Student: The target is a Lachnospiraceae protein with a MerR-type helix-turn-helix domain, and the binder is a nanobody.

Target sequence: MEKALLTSKDASNLIGCSQSTLRNYEVEGLIIPVMKVGKRRYYSSSQVQKFIVECCGGSDEIAYVQGRFFMTSLDVQQRLSLSYEALDELDKQGVLSPCRRLPLSHKRLYSERDVENFISSL

Starting nanobody: EVQLVESGGGLVQAGGSLRLSCAASGSISSFKMMGWYRQAPGKQRVVVASITSGGSTFYSNSVKGRFTISRDNAKNTVYLQMNSLKPEDTAVYYCWLWKSGGGDYWGQGTQVTVSS

Structure prediction before any mutation:
């Protein structure tokens, strides 16, 4: 059952960014809270899913594994002992790919599940 | 393999305009993000503007309000309209496309020089 309202913490976790980055997206007009109560910002599930698809190049599928869902390119490089170039080659081959990229910075985000699945396949 | 060819660069006086084009050798409709980076002499390559498959556009603060990114999927082309050019816009401009499972695709770059 999907929650009607998400806090800034919930929304940023689903997107894979910090709360300060989410605030910057609001300043830039990329995603605006549906409601503010006092100083707290709230988002709908549907607007977060739409943001992920339309602004991050991702699917609306979100997988939660033990509370950590995303790894940066640096995290993956360290986890796999690979260079940036080797990681880029895995993406080109469709073997291990980012699930989305953050707008503005184009920062790559990898699903933790995809990385662990890749490791298990070795 | 999709190849990218930039055109439209050149020498222009400050305040002038240029339109960059990035022609892809294949369909761009499958790409999730498309955009332009630039690299000034002695500096790192940085994002200028991007557009997603959903039509959302993003701009670096230094170009916001002056540059406009667009695409034409029928022509497999991404554009950057650059208005009110400044000397600090002088750089090699690179077309960039990305899709998950395909990696980053880069053009060869086109020089833009803005004289004061």

Where is the site?

Tutor: It spans the target's helix ending at Cys56, the helix around Asp91, and the strands and loops from Ser97 to Arg108. Numbering is sequential along each chain, without an antibody scheme. All structures and outcomes here are model predictions, untested by experiment. Each variant is compared with the parent sequence, the best design so far.

Student: In the nanobody's CDR2, Ser50 hydrogen-bonds to target His106. In CDR3, Gly101's backbone bonds to target Asp91 and Ser97. Does Ser50Glu with Gly101Ala bind better or worse?

Tutor: Far worse, in the prediction. No reliable pose emerges, so the cause is unclear.

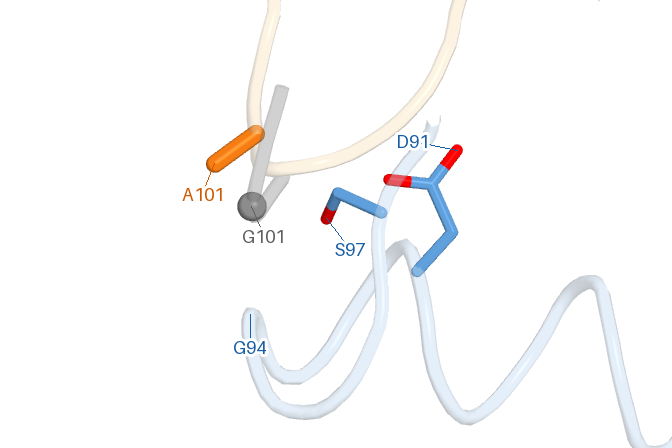
Gly101Ala near target Asp91, Gly94 and Ser97, with old side chains gray, new ones orange and target residues blue. These views use one predicted model apiece and draw its polar contacts as dashes; some don't hold up in repeat predictions, and the text doesn't count them.

Student: Thr52 in CDR2 touches target Glu54 and Cys55, bonding to the former's backbone. Gly102 shares a backbone hydrogen bond with target Asp91. How would you classify Thr52Trp with Gly102Pro?

Tutor: As strongly detrimental to predicted affinity, with no dependable pose. Proline stiffens the backbone and lacks an amide hydrogen, which may disturb CDR3.

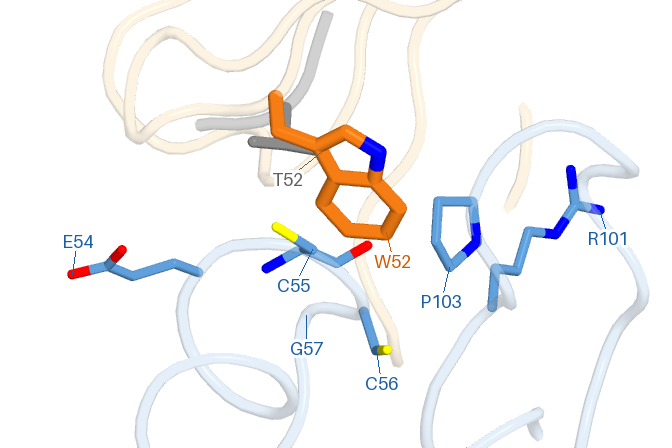
Thr52Trp near target Glu54, Cys55 and Pro103.

Student: Should Ser50Thr with Thr52Gly, changing those same links to target His106 and Glu54, bind worse?

Tutor: Yes, the model expects much worse and cannot place it convincingly. Threonine keeps a hydroxyl, but its extra methyl or the lost side chain at 52 could matter.

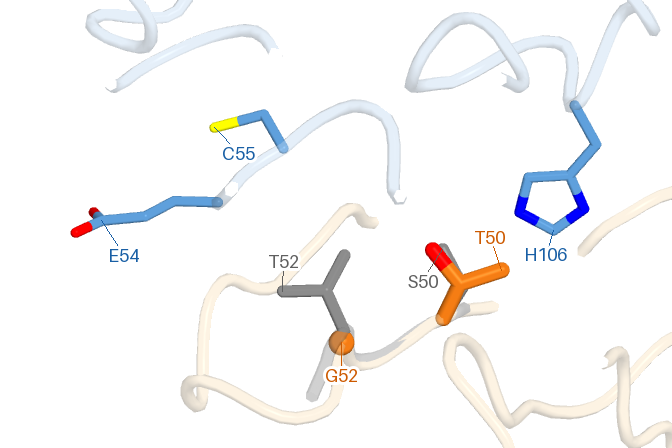
Ser50Thr and Thr52Gly, overlaid on the parent's pose, near target Glu54, Cys55 and His106.

Student: Met33 in CDR1 rests against target Cys56 and Arg101, while Ser56 in CDR2 grazes target Glu54 and Cys55. What does Met33Trp with Ser56Ile do to affinity?

Tutor: It leaves predicted affinity about the same, so the parent stays. Trp33 adds target Cys55, Pro103, His106 and a backbone bond to Arg101, while Ile56 remains peripheral. The binder's Trp98 loses target Arg100, perhaps offsetting the gain.

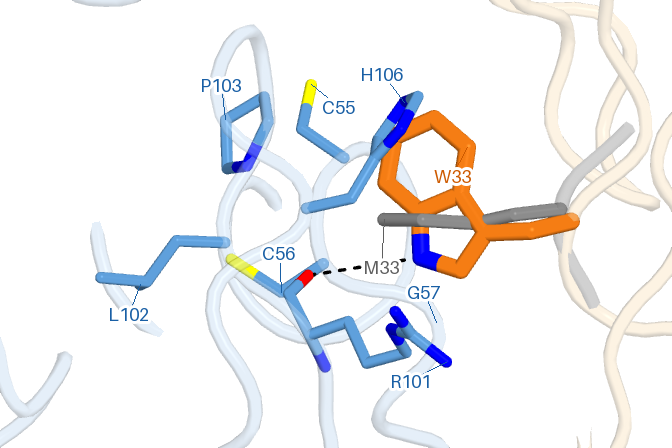
Met33Trp among target Cys55, Cys56, Arg101, Pro103 and His106.

Student: Gly54 in CDR2 has no lasting contact, and Ser100 in CDR3 bonds to target Pro98's backbone. Is Gly54Ile with Ser100Leu stronger or weaker?

Tutor: Stronger, as modelled, and it becomes the parent. Ile54 meets target Val53 and Glu54, and Leu100 meets target Cys99. Nonpolar packing may outweigh the losses: Ser100's bond, Gly101's bonds and Trp98's contact with target Pro98.

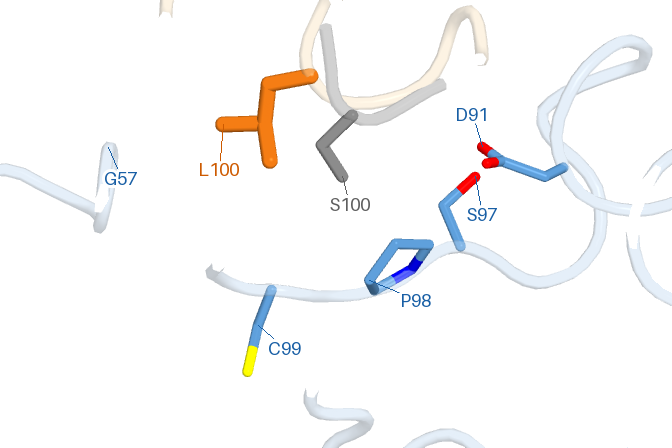
Ser100Leu near target Pro98 and Cys99.

Student: Trp96 in CDR3 lies against target Arg101 and His106. Following Trp96Lys and Ile54Ala, which trims that new contact with target Val53, how does binding compare?

Tutor: It is predicted to be far worse, without a credible pose. Replacing an aromatic ring with a positive charge beside arginine is a plausible cause.

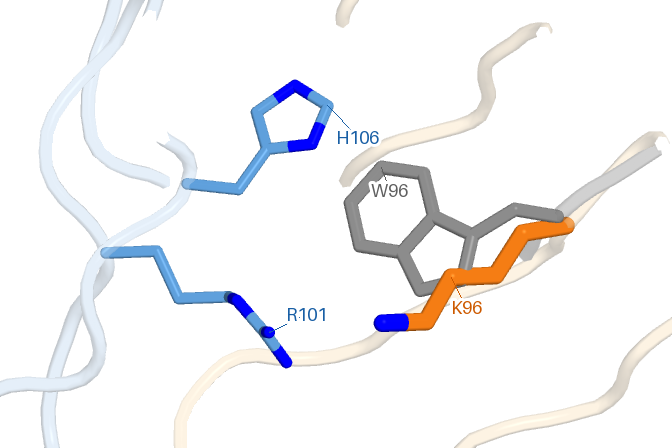
Trp96Lys, overlaid on the parent's pose, near target Arg101 and His106.

Student: Ser56 now bonds to target Glu54's backbone, and Ser50 still holds target His106. Is Ser50Leu with Ser56Thr worth ordering?

Tutor: Predicted binding drops sharply, and placement is uncertain. Leucine cannot make Ser50's hydrogen bond and may crowd the histidine.

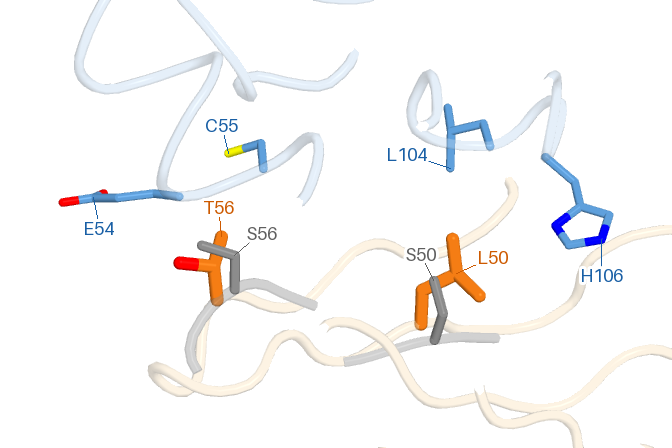
Ser50Leu and Ser56Thr near target Glu54, Cys55, Leu104 and His106.

Student: Ile54Gly removes the side chain touching target Val53 and Glu54, and Ser56Ile removes the hydroxyl bonded to that glutamate. Enhancing, neutral or detrimental?

Tutor: Enhancing, by prediction, so both carry forward. Ile56 brushes target Leu30, Glu54 and Cys55, and Asp104 in CDR3 gains a backbone bond to target Lys92. These modest contacts hardly explain the gain.

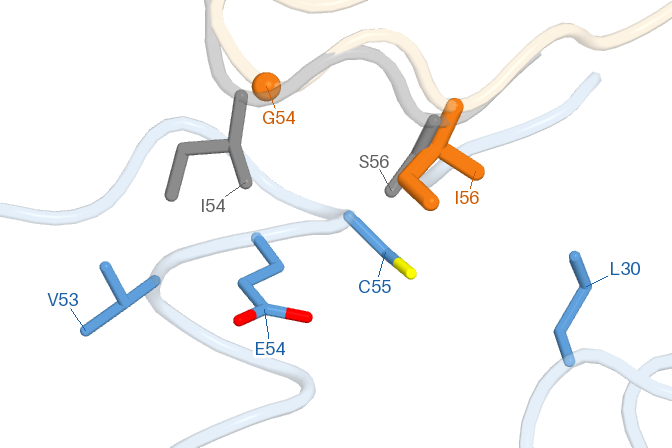
Ile54Gly and Ser56Ile near target Leu30, Val53, Glu54 and Cys55.

Student: Besides that bond, Asp104 forms a salt bridge with target Arg101. Gly101 now only skims target Asp91, Gly94 and Ser97. Should Gly101Ala with Asp104Tyr bind worse?

Tutor: Yes, far worse in the model, with no trustworthy pose. Losing the negative charge that complements the arginine probably contributes.

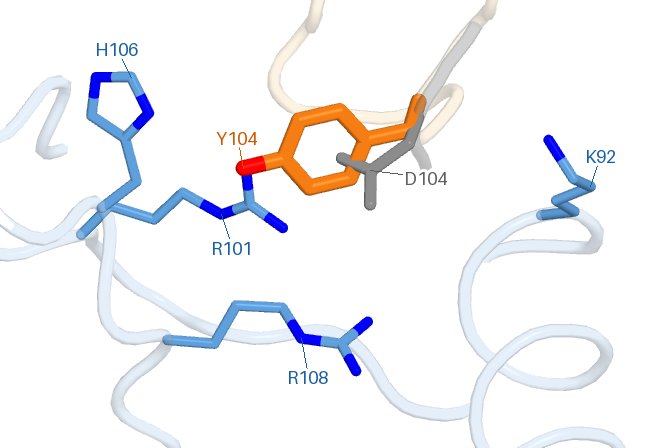
Asp104Tyr, overlaid on the parent's pose, near target Lys92, Arg101 and Arg108.

Student: Thr52 bonds to target Glu54 and touches Cys55. Phe58, also in CDR2, covers target Leu30, Cys55, Pro103 and Leu104. What does Thr52Tyr with Phe58Pro do?

Tutor: It raises predicted affinity, giving a new parent. Tyr52 sits against target Cys55, Pro103 and His106, hydrogen-bonding to that histidine and Leu104's backbone. Pro58 keeps only target Leu104, so tyrosine seems to fill space phenylalanine vacates. The binder's Ser53 gains bonds to the backbone of target Val53 and Glu54, and Met33 reaches target His106, though Trp96 loses target Arg101 and Asp104 loses target Lys92.

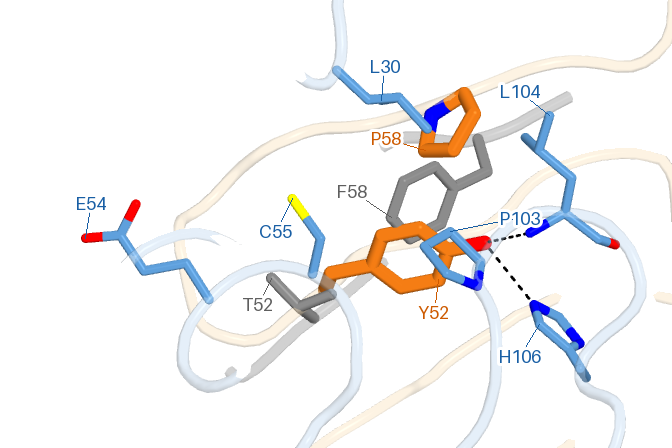
Thr52Tyr and Phe58Pro near target Cys55, Pro103, Leu104 and His106.

Student: Gly54 now shares a backbone bond with target Glu54, and Gly101 lightly touches the target around Asp91 and Ser97. Is Gly54Asp with Gly101Ala stronger or weaker?

Tutor: Weaker, as computed. Ala101 just skims target Ser97. Asp54 sits against target Glu54, suggesting charge repulsion, and the binder's Ser53 loses hydrogen bonds.

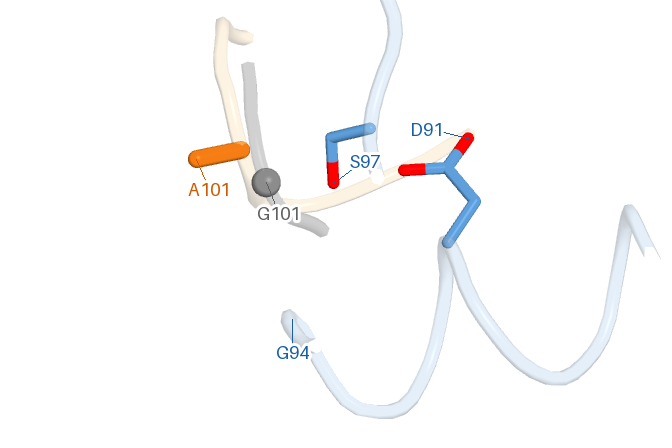
Gly101Ala near target Asp91, Gly94 and Ser97.

Student: Gly103 in CDR3 grazes target Asp91 and Lys92. How does binding compare after Gly103Asp and Gly54Ser, at that backbone link to target Glu54?

Tutor: It is predicted to be far worse. Ser54 keeps the link and Asp103 touches target Lys92, but Ser53 again loses bonds. That may contribute, though the size of the drop is unexplained.

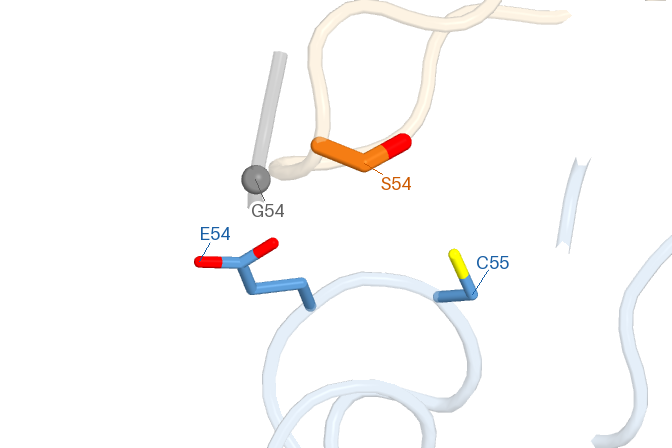
Gly54Ser near target Glu54 and Cys55.

Student: Met33 contacts target Cys56, Arg101 and His106. Does Met33His with Gly54His, again facing target Glu54, bind better or worse?

Tutor: Modelled binding drops steeply. His33 bonds to target Cys55's backbone but loses His106. His54 touches target Glu54 and Cys55 without the backbone bond. Ser53 also loses target Val53, and Trp98 loses target Arg100, so the damage may be spread out.

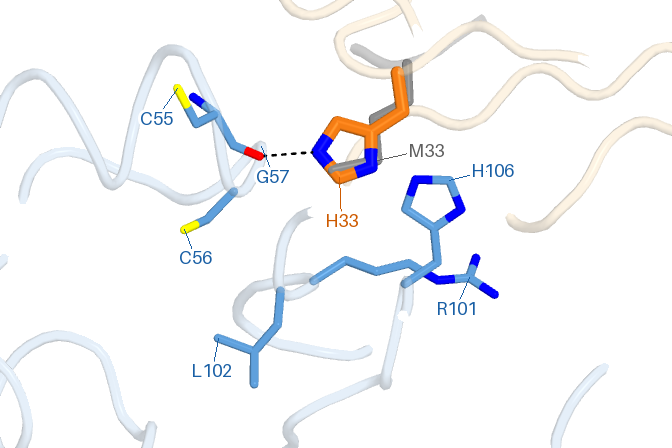
Met33His near target Cys55, Cys56, Arg101 and His106.

Student: Asp104 now bridges to target Arg101 and Arg108, and Ser50 bonds to target His106. How would you classify Ser50Gly with Asp104Asn?

Tutor: Strongly detrimental in the prediction, and the pose moves. Gly50 has no stable contact, and Asn104 only hydrogen-bonds to target Arg101. Asparagine's similar shape apparently cannot replace the charge, although the missing serine could matter too.

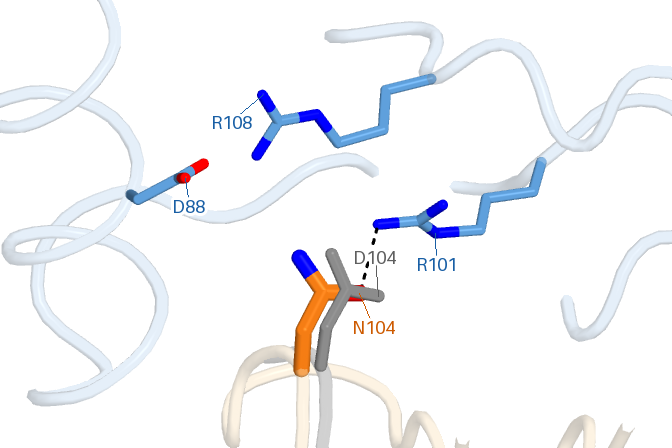
Asp104Asn near target Asp88, Arg101 and Arg108.

Student: Should Met33Ile, against target Cys56, Arg101 and His106, with Gly103Leu, beside target Asp91 and Lys92, bind worse?

Tutor: Yes, the expected loss is large. Leu103 touches target Lys92, but Ile33 loses target Cys56, and framework Tyr37 stops packing against target His106. Asp104 also nears target Asp91, possibly adding repulsion.

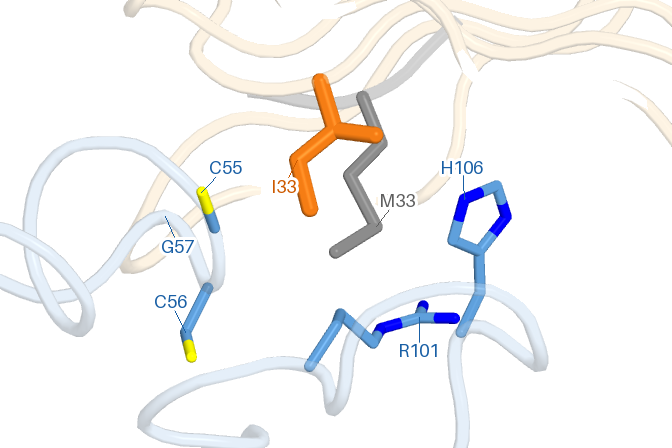
Met33Ile near target Cys56, Arg101 and His106.

Student: Ser53 bonds to the backbone of target Val53 and Glu54, and Asp104 pairs with both arginines. What does Ser53Tyr with Asp104Trp do?

Tutor: It greatly reduces predicted affinity. The binder shifts, Tyr53 only brushes target Lys50 and Glu54, and Trp104 lies against target Gly57, Arg101 and His106. Packing seems a poor substitute for the hydrogen bonds and salt bridges.

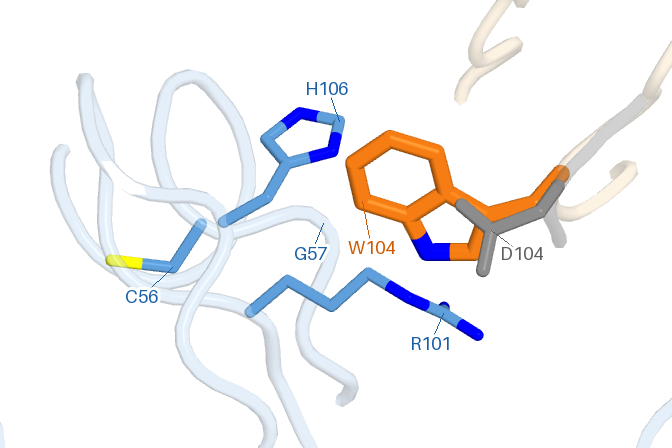
Asp104Trp, with the old binder overlaid on the new pose, near target Gly57, Arg101 and His106.

Student: Trp98 in CDR3 spans target Gly57, Arg100 and Arg101. Is Trp98Gln with Ser53Leu, at those bonds to target Val53 and Glu54, stronger or weaker?

Tutor: Much weaker, the model predicts. Gln98 keeps only target Arg101, and Met33 loses target His106. Leu53 touches target Glu54 and retains the backbone bond, but has no hydroxyl. Losing either the ring or the hydroxyl could be responsible.

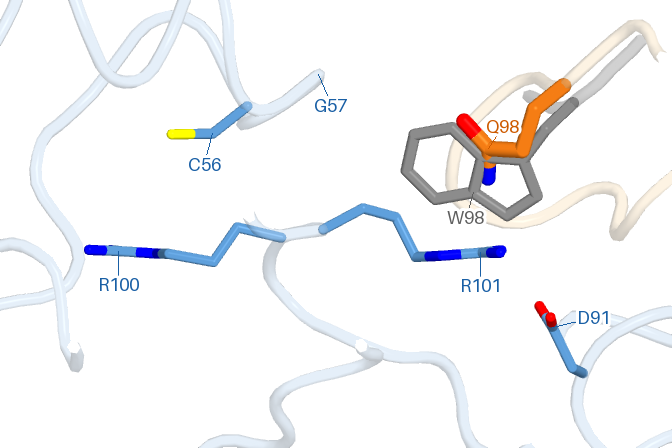
Trp98Gln near target Gly57, Arg100 and Arg101.

Student: Which design is best overall?

Tutor: The one carrying Thr52Tyr, Ser56Ile, Phe58Pro and Ser100Leu. It is predicted to bind far better than the start, with a confidently modelled interface.

Final sequence: EVQLVESGGGLVQAGGSLRLSCAASGSISSFKMMGWYRQAPGKQRVVVASIYSGGITPYSNSVKGRFTISRDNAKNTVYLQMNSLKPEDTAVYYCWLWKLGGGDYWGQGTQVTVSS

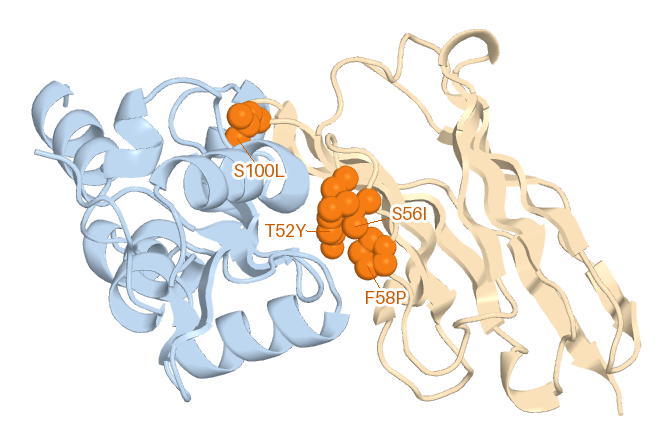
The final complex, with the target pale blue, the binder pale orange and side chains that differ from the start as orange spheres.

Student: What does this target want from a binder?

Tutor: Mutations came in pairs, so individual roles are inferred. The predictions favor surrounding target His106 with hydroxyls from the binder's Ser50, Tyr37 and Tyr52, and packing from Met33, Val47 and Trp96. They favor Trp98's broad ring against target Arg100 and Arg101, and Asp104's negative charge between target Arg101 and Arg108. Framework Lys64 pairs with target Glu28.

They also favor Ser53 and Gly54 bonding to the target's helix backbone, and nonpolar Ile56, Pro58 and Leu100 against target Leu30, Leu104 and Cys99, respectively. They argue against replacing the binder's Ser50 or either CDR3 tryptophan, neutralizing Asp104, putting an acid beside target Glu54, or adding side chains to the glycines at binder positions 101 to 103.